Scientist: The target is a glutaredoxin domain-containing protein, or possibly one domain of it, with this sequence: MVEIIMFTGDTCGKCKGAKFNLGNLPPEAKEKLNLIERNVDQDPMAKRILTEKMGLNTLPTFVIDGNYDKPLIGFEENMGKIMEVLGL

The starting nanobody, numbered sequentially along its chain, is: QVQLVESGGGLVQAGGSLRLSCAASRSDVRIYIMGWYRQAPGKQRELVADISEDGDTNYADSVKGRFTIARDNAKNTAYLQMNSLKPEDTAVYYCNAFLSYRGRYELWGQGTQVTVSS

Co-folded model of the target and the binder:
């Protein structure tokens, strides 16, 4: 299992695209994925973590296996890395 | 290796008070933010309150004026004082922390049931 935290927002079109692509992964990759969404417009703590502690304002932003020191900023920019950790 | 230990839940009559506690299991951690989420049956988990290491706080609109969050940095412990409790406050309350201990990560407590009877 690979835990992927995805920071999202209510009006984030790229977040919707990322969720769609992750939802259409091959079954063997989906079995490895534990996707946890943190919507910064609905969760003020998540917003403070992203903006105040990580210094980021880009959505979506991904944190793999709880490693907040190495966020992946943007889905399209990191699709290859995300697929790689899922064994693709 | 770091755990959040929760206590203080239970059953209380409407109008009553409860105090929740959440302590980190280690003293050699830096806790940036501590807080509580709650989840009632059939509802999404929602942030109740949080407090940063410098004392800055947030509260859900539904609890403002009734709940107070505080932290004791020497004990790595947060407290949620819940006054004027309503049946609508019934939920499992989860302590949460964003911290540094050999890297930055987020921890969740096991959850504490709070039940407010009418």

Colleague: All structures and binding outcomes here are computed predictions rather than measurements.

Scientist: In which direction do the nanobody mutations Ser52Asp, Phe98Leu and Arg104Met push binding?

Colleague: Downward, by prediction, so the starting design remains the incumbent. Asp52 gains salt bridges to the target's Arg48 and Lys53 but sits near its like-charged Glu52. Leu98 keeps the phenylalanine's partners, while Met104 gives up arginine's salt bridge to target Asp69 and its hydrogen bonds to the target backbone through the side chain. Those losses may outweigh the gains.

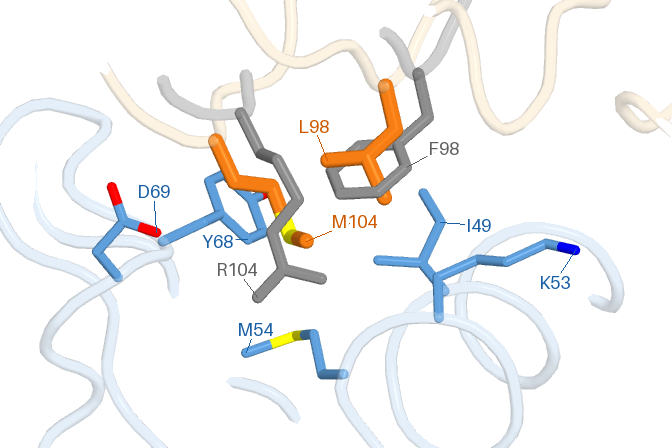
Arg104Met and Phe98Leu beside target Ile49, Lys53, Met54, Tyr68 and Asp69, with old side chains gray, new ones orange and target residues blue. Only one of the repeated predictions is pictured each time, with dashes for its possible hydrogen bonds; the text goes by what most predictions agree on, which may be fewer bonds.

Scientist: What do Asp50Leu, Asn58Gly and Phe98Glu do to binding?

Colleague: They weaken predicted binding sharply, and no reliable complex emerges. Leu50 cannot keep aspartate's salt bridge to target Arg48, and Glu98 puts a charge where a ring lay against the target's Ile49, Lys53 and Tyr68. Either could be costly.

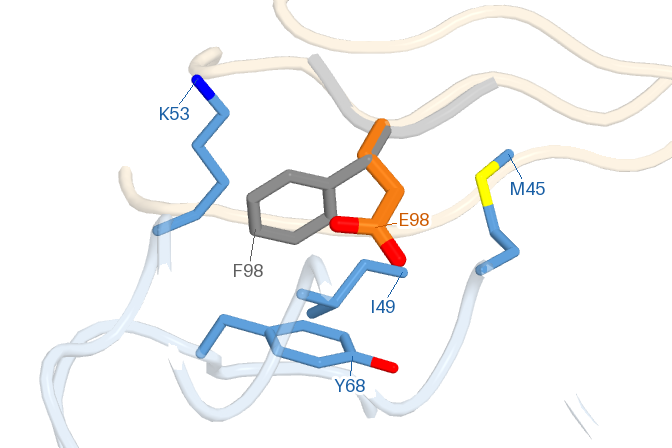
Phe98Glu laid onto the earlier pose, near target Met45, Ile49, Lys53 and Tyr68.

Scientist: For the variant with Ile33Pro, Ser52Arg and Asp56Glu, which way does binding change?

Colleague: It is expected to deteriorate greatly, with no trustworthy pose. Ile33 in CDR1 rested on the target's Met45 and Lys53, and proline might distort that loop. Arg52 could also be repelled by target Arg48, which the serine only grazed.

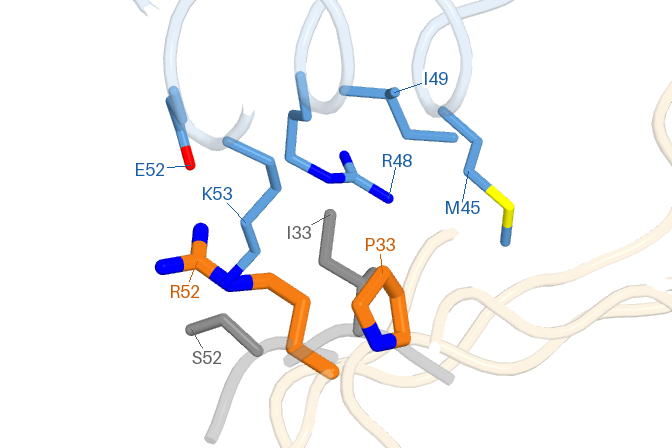
Ile33Pro and Ser52Arg near target Met45, Arg48, Ile49, Glu52 and Lys53.

Scientist: In which direction do Tyr32Phe and Arg104Met push binding?

Colleague: Far downward in the prediction, which finds no dependable placement. Tyr32 leaned on target Lys53, and phenylalanine removes only its hydroxyl. Losing Arg104's polar links to the target's Lys53, Tyr68 and Asp69 seems the bigger disturbance in this design, but the pair doesn't separate the effects.

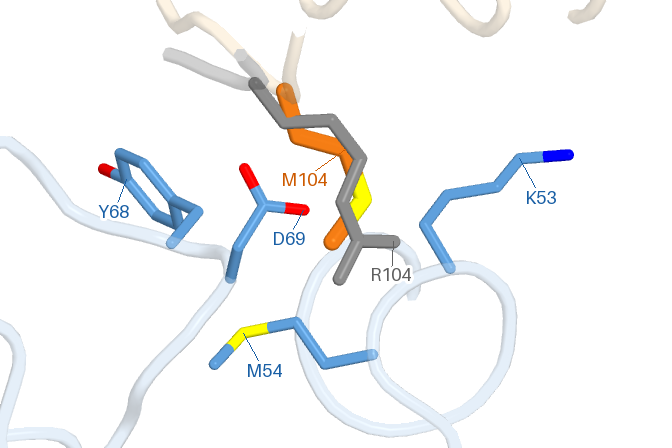
Arg104Met beside target Lys53, Met54, Tyr68 and Asp69.

Scientist: What do Tyr32Phe and Tyr105Arg do to binding?

Colleague: They strengthen predicted binding, and both enter the incumbent. Phe32 still leans on target Lys53, so the hydroxyl looks dispensable. Arg105, like the tyrosine, only brushes the target's loop around Gly66 and Tyr68, and the nanobody's Arg104 loses a backbone hydrogen bond to Tyr68. These contacts don't explain the gain.

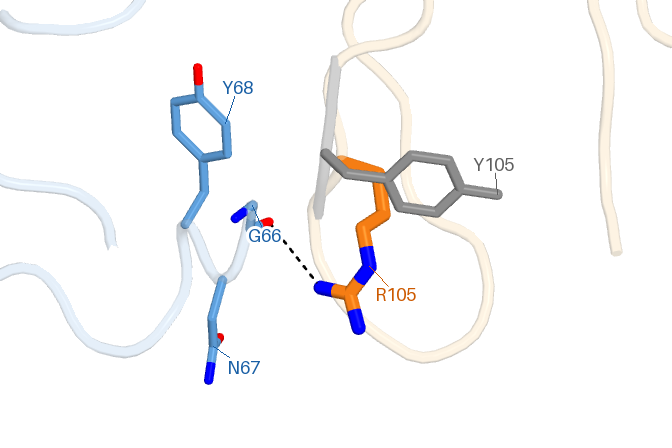
Tyr105Arg beside target Gly66, Asn67 and Tyr68.

Scientist: For the Asn96Arg variant, what is the direction of any change?

Colleague: Steeply downward, as modelled, without a convincing complex. Asn96, at the base of CDR3, made only glancing contact with target Met45. A long, charged arginine probably finds too little room beside that hydrophobic side chain.

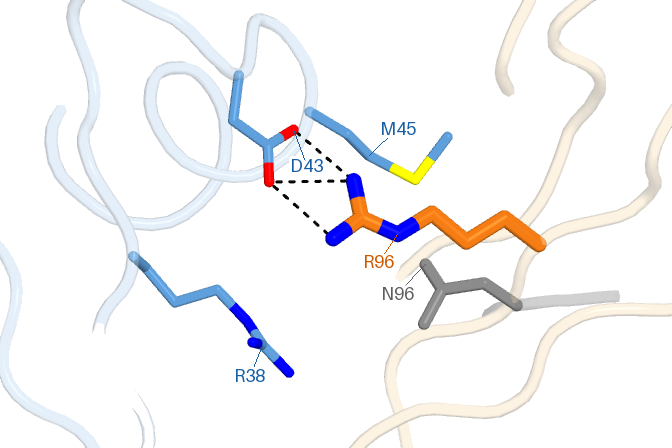
Asn96Arg near target Arg38, Asp43 and Met45.

Scientist: Which way does Ile33Leu push binding?

Colleague: Upward, by prediction, and the incumbent takes it. Leucine keeps isoleucine's contacts with the target's Met45 and Lys53 and also reaches Arg48. The nanobody's Asp56 gains a salt bridge to Arg48, and its Asn96 settles against Met45 as Asp50 leaves it. Branching farther from the backbone seems to fit this helix better.

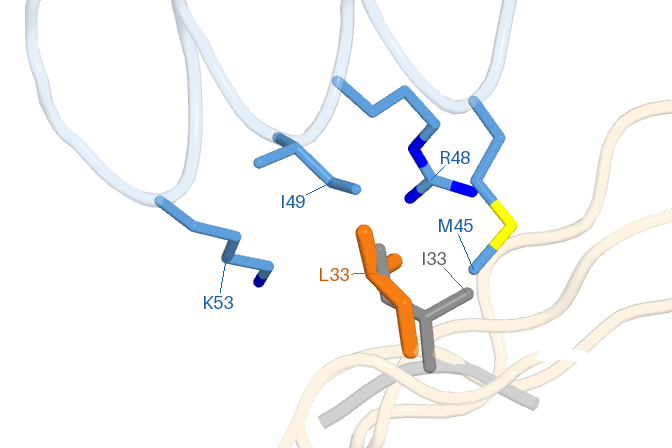
Ile33Leu beside target Met45, Arg48, Ile49 and Lys53.

Scientist: What do Phe32Tyr, Gly35Tyr and Asp56Tyr do to binding?

Colleague: They greatly weaken computed binding, leaving the pose uncertain. Tyr56 cannot keep the new salt bridge to target Arg48, and Tyr35 inserts a large ring where glycine skimmed target Met45, which may crowd it. Tyr32 merely restores a residue the starting complex accommodated.

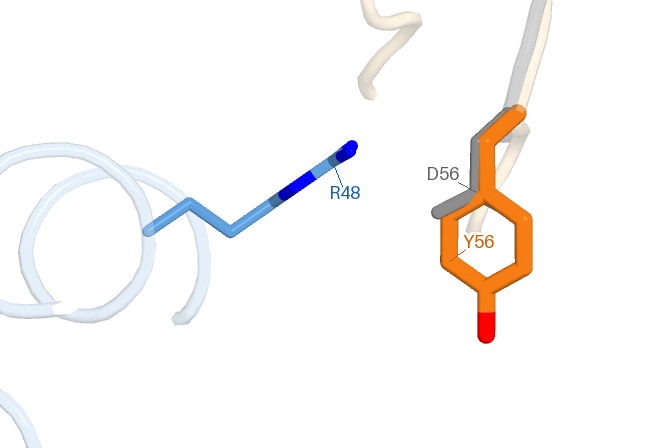
Asp56Tyr laid onto the earlier pose, near target Arg48.

Scientist: For the variant with Ile51Leu and Phe98Val, which way does binding move?

Colleague: Far downward in the model, with no credible docking. Ile51 had no consistent contact with the target, whereas Phe98 spanned its Ile49, Lys53 and Tyr68. Valine is probably too short to do that, although an indirect effect of Leu51 is possible.

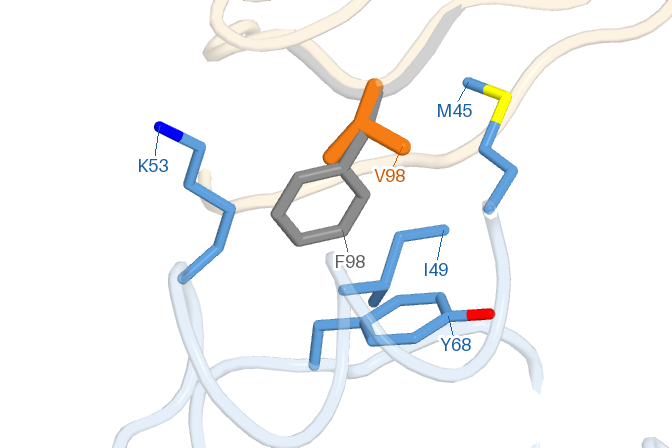
Phe98Val laid onto the earlier pose, near target Met45, Ile49, Lys53 and Tyr68.

Scientist: In which direction do Leu33Ile and Phe98Val push binding?

Colleague: Strongly downward, as predicted, again without a reliable pose. This undoes the leucine that reached target Arg48 and shrinks the side chain facing target Ile49 and Tyr68. Ile33 supported a complex earlier, so suspicion falls more on Val98.

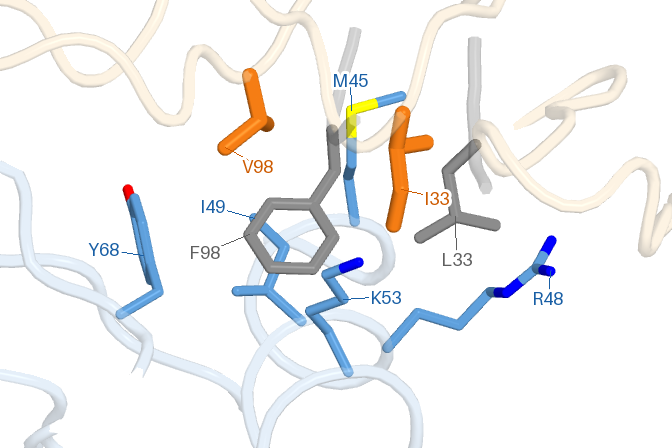
Leu33Ile and Phe98Val near target Met45, Arg48, Ile49, Lys53 and Tyr68.

Scientist: What do Asp50Gly, Asn58Glu and Arg104Met do to binding?

Colleague: They strengthen predicted binding, and all three join the incumbent. Gly50 surrenders the salt bridge to target Arg48, but Glu58 forms one and lies against the target's Pro44 and Met45, where asparagine made little contact. Met104 trades its salt bridge to target Asp69 for packing against Lys53, Met54 and Tyr68, while keeping a backbone hydrogen bond to Asp69.

The nanobody's Glu53 also pairs with target Lys53, although Leu33 loses that lysine, and Tyr37 and Asn96 pull away from target Met45. Met104 appeared in two losing rounds, so its value may depend on the accompanying mutations.

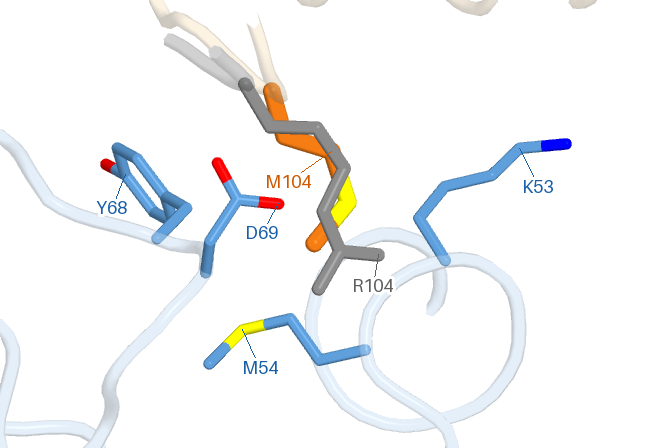
Arg104Met among target Lys53, Met54, Tyr68 and Asp69.

Scientist: For the variant with Glu58Asn and Met104Ile, what is the direction of change?

Colleague: Downward by a wide predicted margin. Asn58 keeps target Pro44 but loses Met45 and the Arg48 salt bridge. Ile104 no longer packs against the target's Met54 or Asp69, perhaps lacking methionine's reach. Elsewhere, the nanobody's Tyr37 loses its hydrogen bond to target Arg38, and its Arg30 approaches the like-charged target Lys53. Both mutations may contribute.

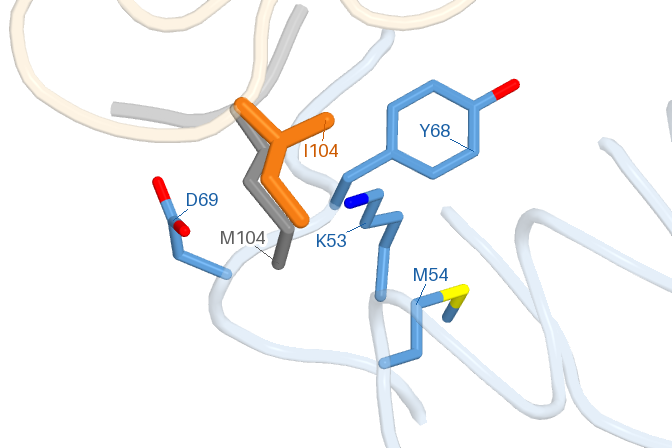
Met104Ile beside target Lys53, Met54, Tyr68 and Asp69.

Scientist: Which way does Leu33Arg push binding?

Colleague: Far downward, with no well-defined complex predicted. Leucine nestled against the target's Met45 and Arg48. Arginine would bring positive charge next to Arg48 and replace a compact hydrophobic contact, which plausibly explains the loss.

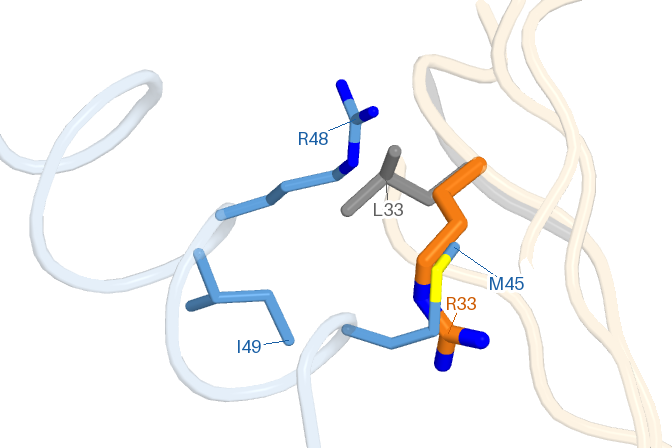
Leu33Arg laid onto the earlier pose, near target Met45, Arg48 and Ile49.

Scientist: What do Leu33Val, Gly50Glu and Glu106Leu do to binding?

Colleague: They weaken it greatly in the prediction, and the nanobody lands elsewhere. Val33 and Glu50 now meet target Phe20, while Leu106 meets the target's Phe75, Glu76 and Met79. Glu106 had formed a salt bridge with target Arg38 and a hydrogen bond with Tyr68. Leucine's side chain can make neither, which may help dislodge the original pose.

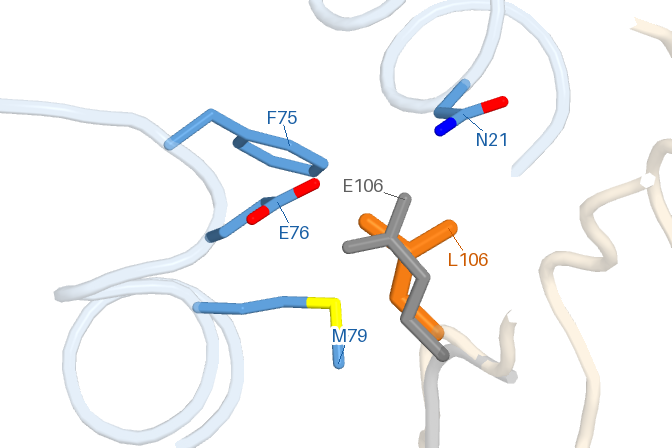
Glu106Leu with the old binder laid onto the new pose, near target Asn21, Phe75, Glu76 and Met79.

Scientist: For the variant with Gly50Arg and Glu58Leu, which way does binding go?

Colleague: It is expected to fall sharply, and no pose is convincing. Leu58 removes the acid paired with target Arg48, while Arg50 adds bulk and positive charge where glycine just skirted target Met45. Together they probably turn attraction to Arg48 into repulsion.

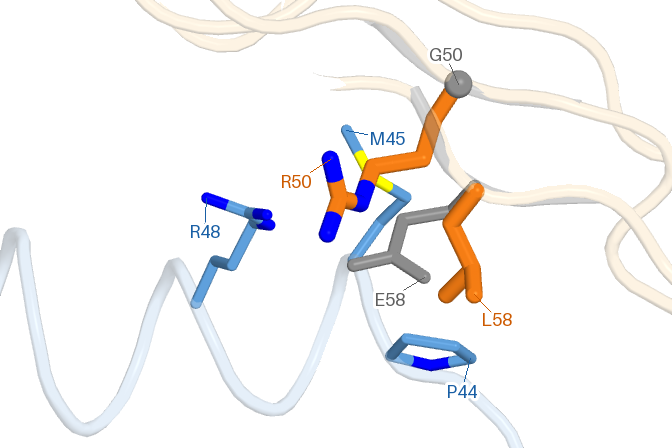
Glu58Leu and Gly50Arg laid onto the earlier pose, near target Pro44, Met45 and Arg48.

Scientist: In which direction do Leu33Ile, Gly50Ala and Gly103Asn push binding?

Colleague: Far downward, as computed. Ile33 keeps target Met45 but loses Arg48, Ala50 makes no lasting contact, and Asn103 only grazes target Asp69, as glycine did. The nanobody's Glu58 and Met104 lose the target's Met45 and Met54 respectively, while its Tyr37 and Asn96 regain Met45. These shifts don't fully explain so large a drop.

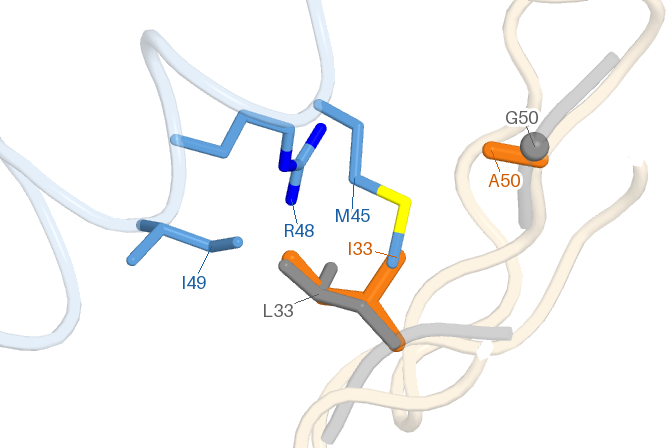
Leu33Ile and Gly50Ala near target Met45, Arg48 and Ile49.

Scientist: What does Phe98Glu do to binding?

Colleague: It severely weakens predicted binding and leaves no reliable complex. Here the mutation stands alone, so the loss belongs to this position. The ring covered target Ile49, Lys53 and Tyr68, and a carboxylate is probably a poor match for that largely nonpolar surface, even with a lysine nearby.

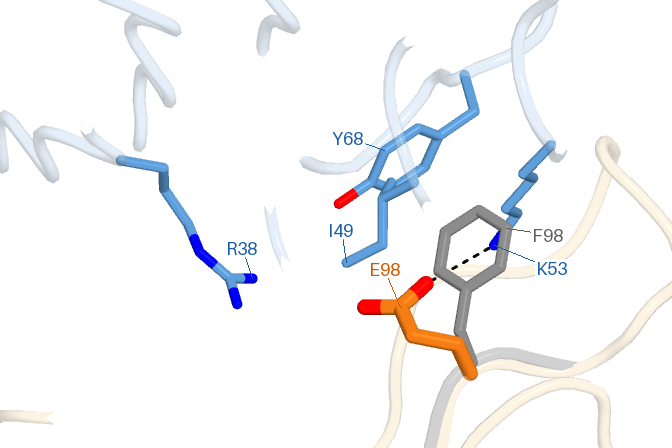
Phe98Glu near target Arg38, Ile49, Lys53 and Tyr68.

Scientist: Which design is best overall?

Colleague: The incumbent carrying Tyr32Phe, Ile33Leu, Asp50Gly, Asn58Glu, Arg104Met and Tyr105Arg. It is predicted to bind far better than the start, with a confidently modelled interface. Its sequence is: QVQLVESGGGLVQAGGSLRLSCAASRSDVRIFLMGWYRQAPGKQRELVAGISEDGDTEYADSVKGRFTIARDNAKNTAYLQMNSLKPEDTAVYYCNAFLSYRGMRELWGQGTQVTVSS

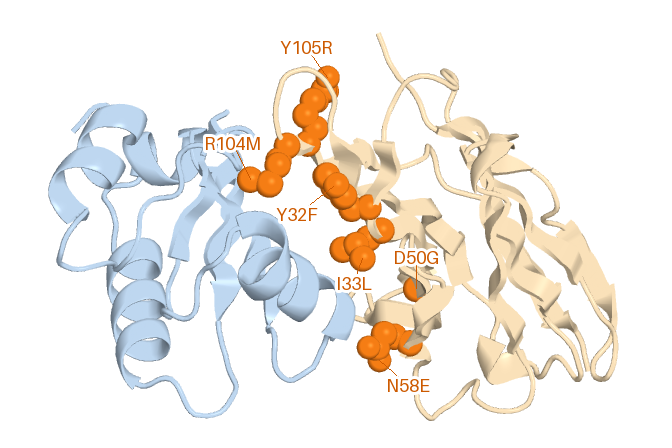
The whole final complex, with the target pale blue, the binder pale orange and side chains that differ from the start as orange spheres.

Scientist: What does this target want from a binder?

Colleague: The predictions favor hydrophobic packing along the target's helical stretch from Pro44 to Met54 and against Tyr68, with acids meeting its basic residues. On the nanobody, that means Leu33 against Met45 and Arg48, Phe98 across Ile49, Lys53 and Tyr68, and Phe32 on Lys53. Flexible Met104 reaches Met54, though it succeeds only alongside Gly50 and Glu58.

The nanobody's Glu58, Glu53 and Glu106 pair with the target's Arg48, Lys53 and Arg38 respectively. Its framework contributes too, with Tyr37 hydrogen-bonding to target Arg38 and Asp43, and Leu47 resting on Pro44 and Met45.

The clearest things to avoid, from single mutations, are arginine at nanobody positions 33 or 96 and glutamate at 98. More tentatively, since the evidence comes from combined mutations, the predictions disfavor shrinking Phe98, crowding positions 35 and 50, and removing the acids at 58 and 106.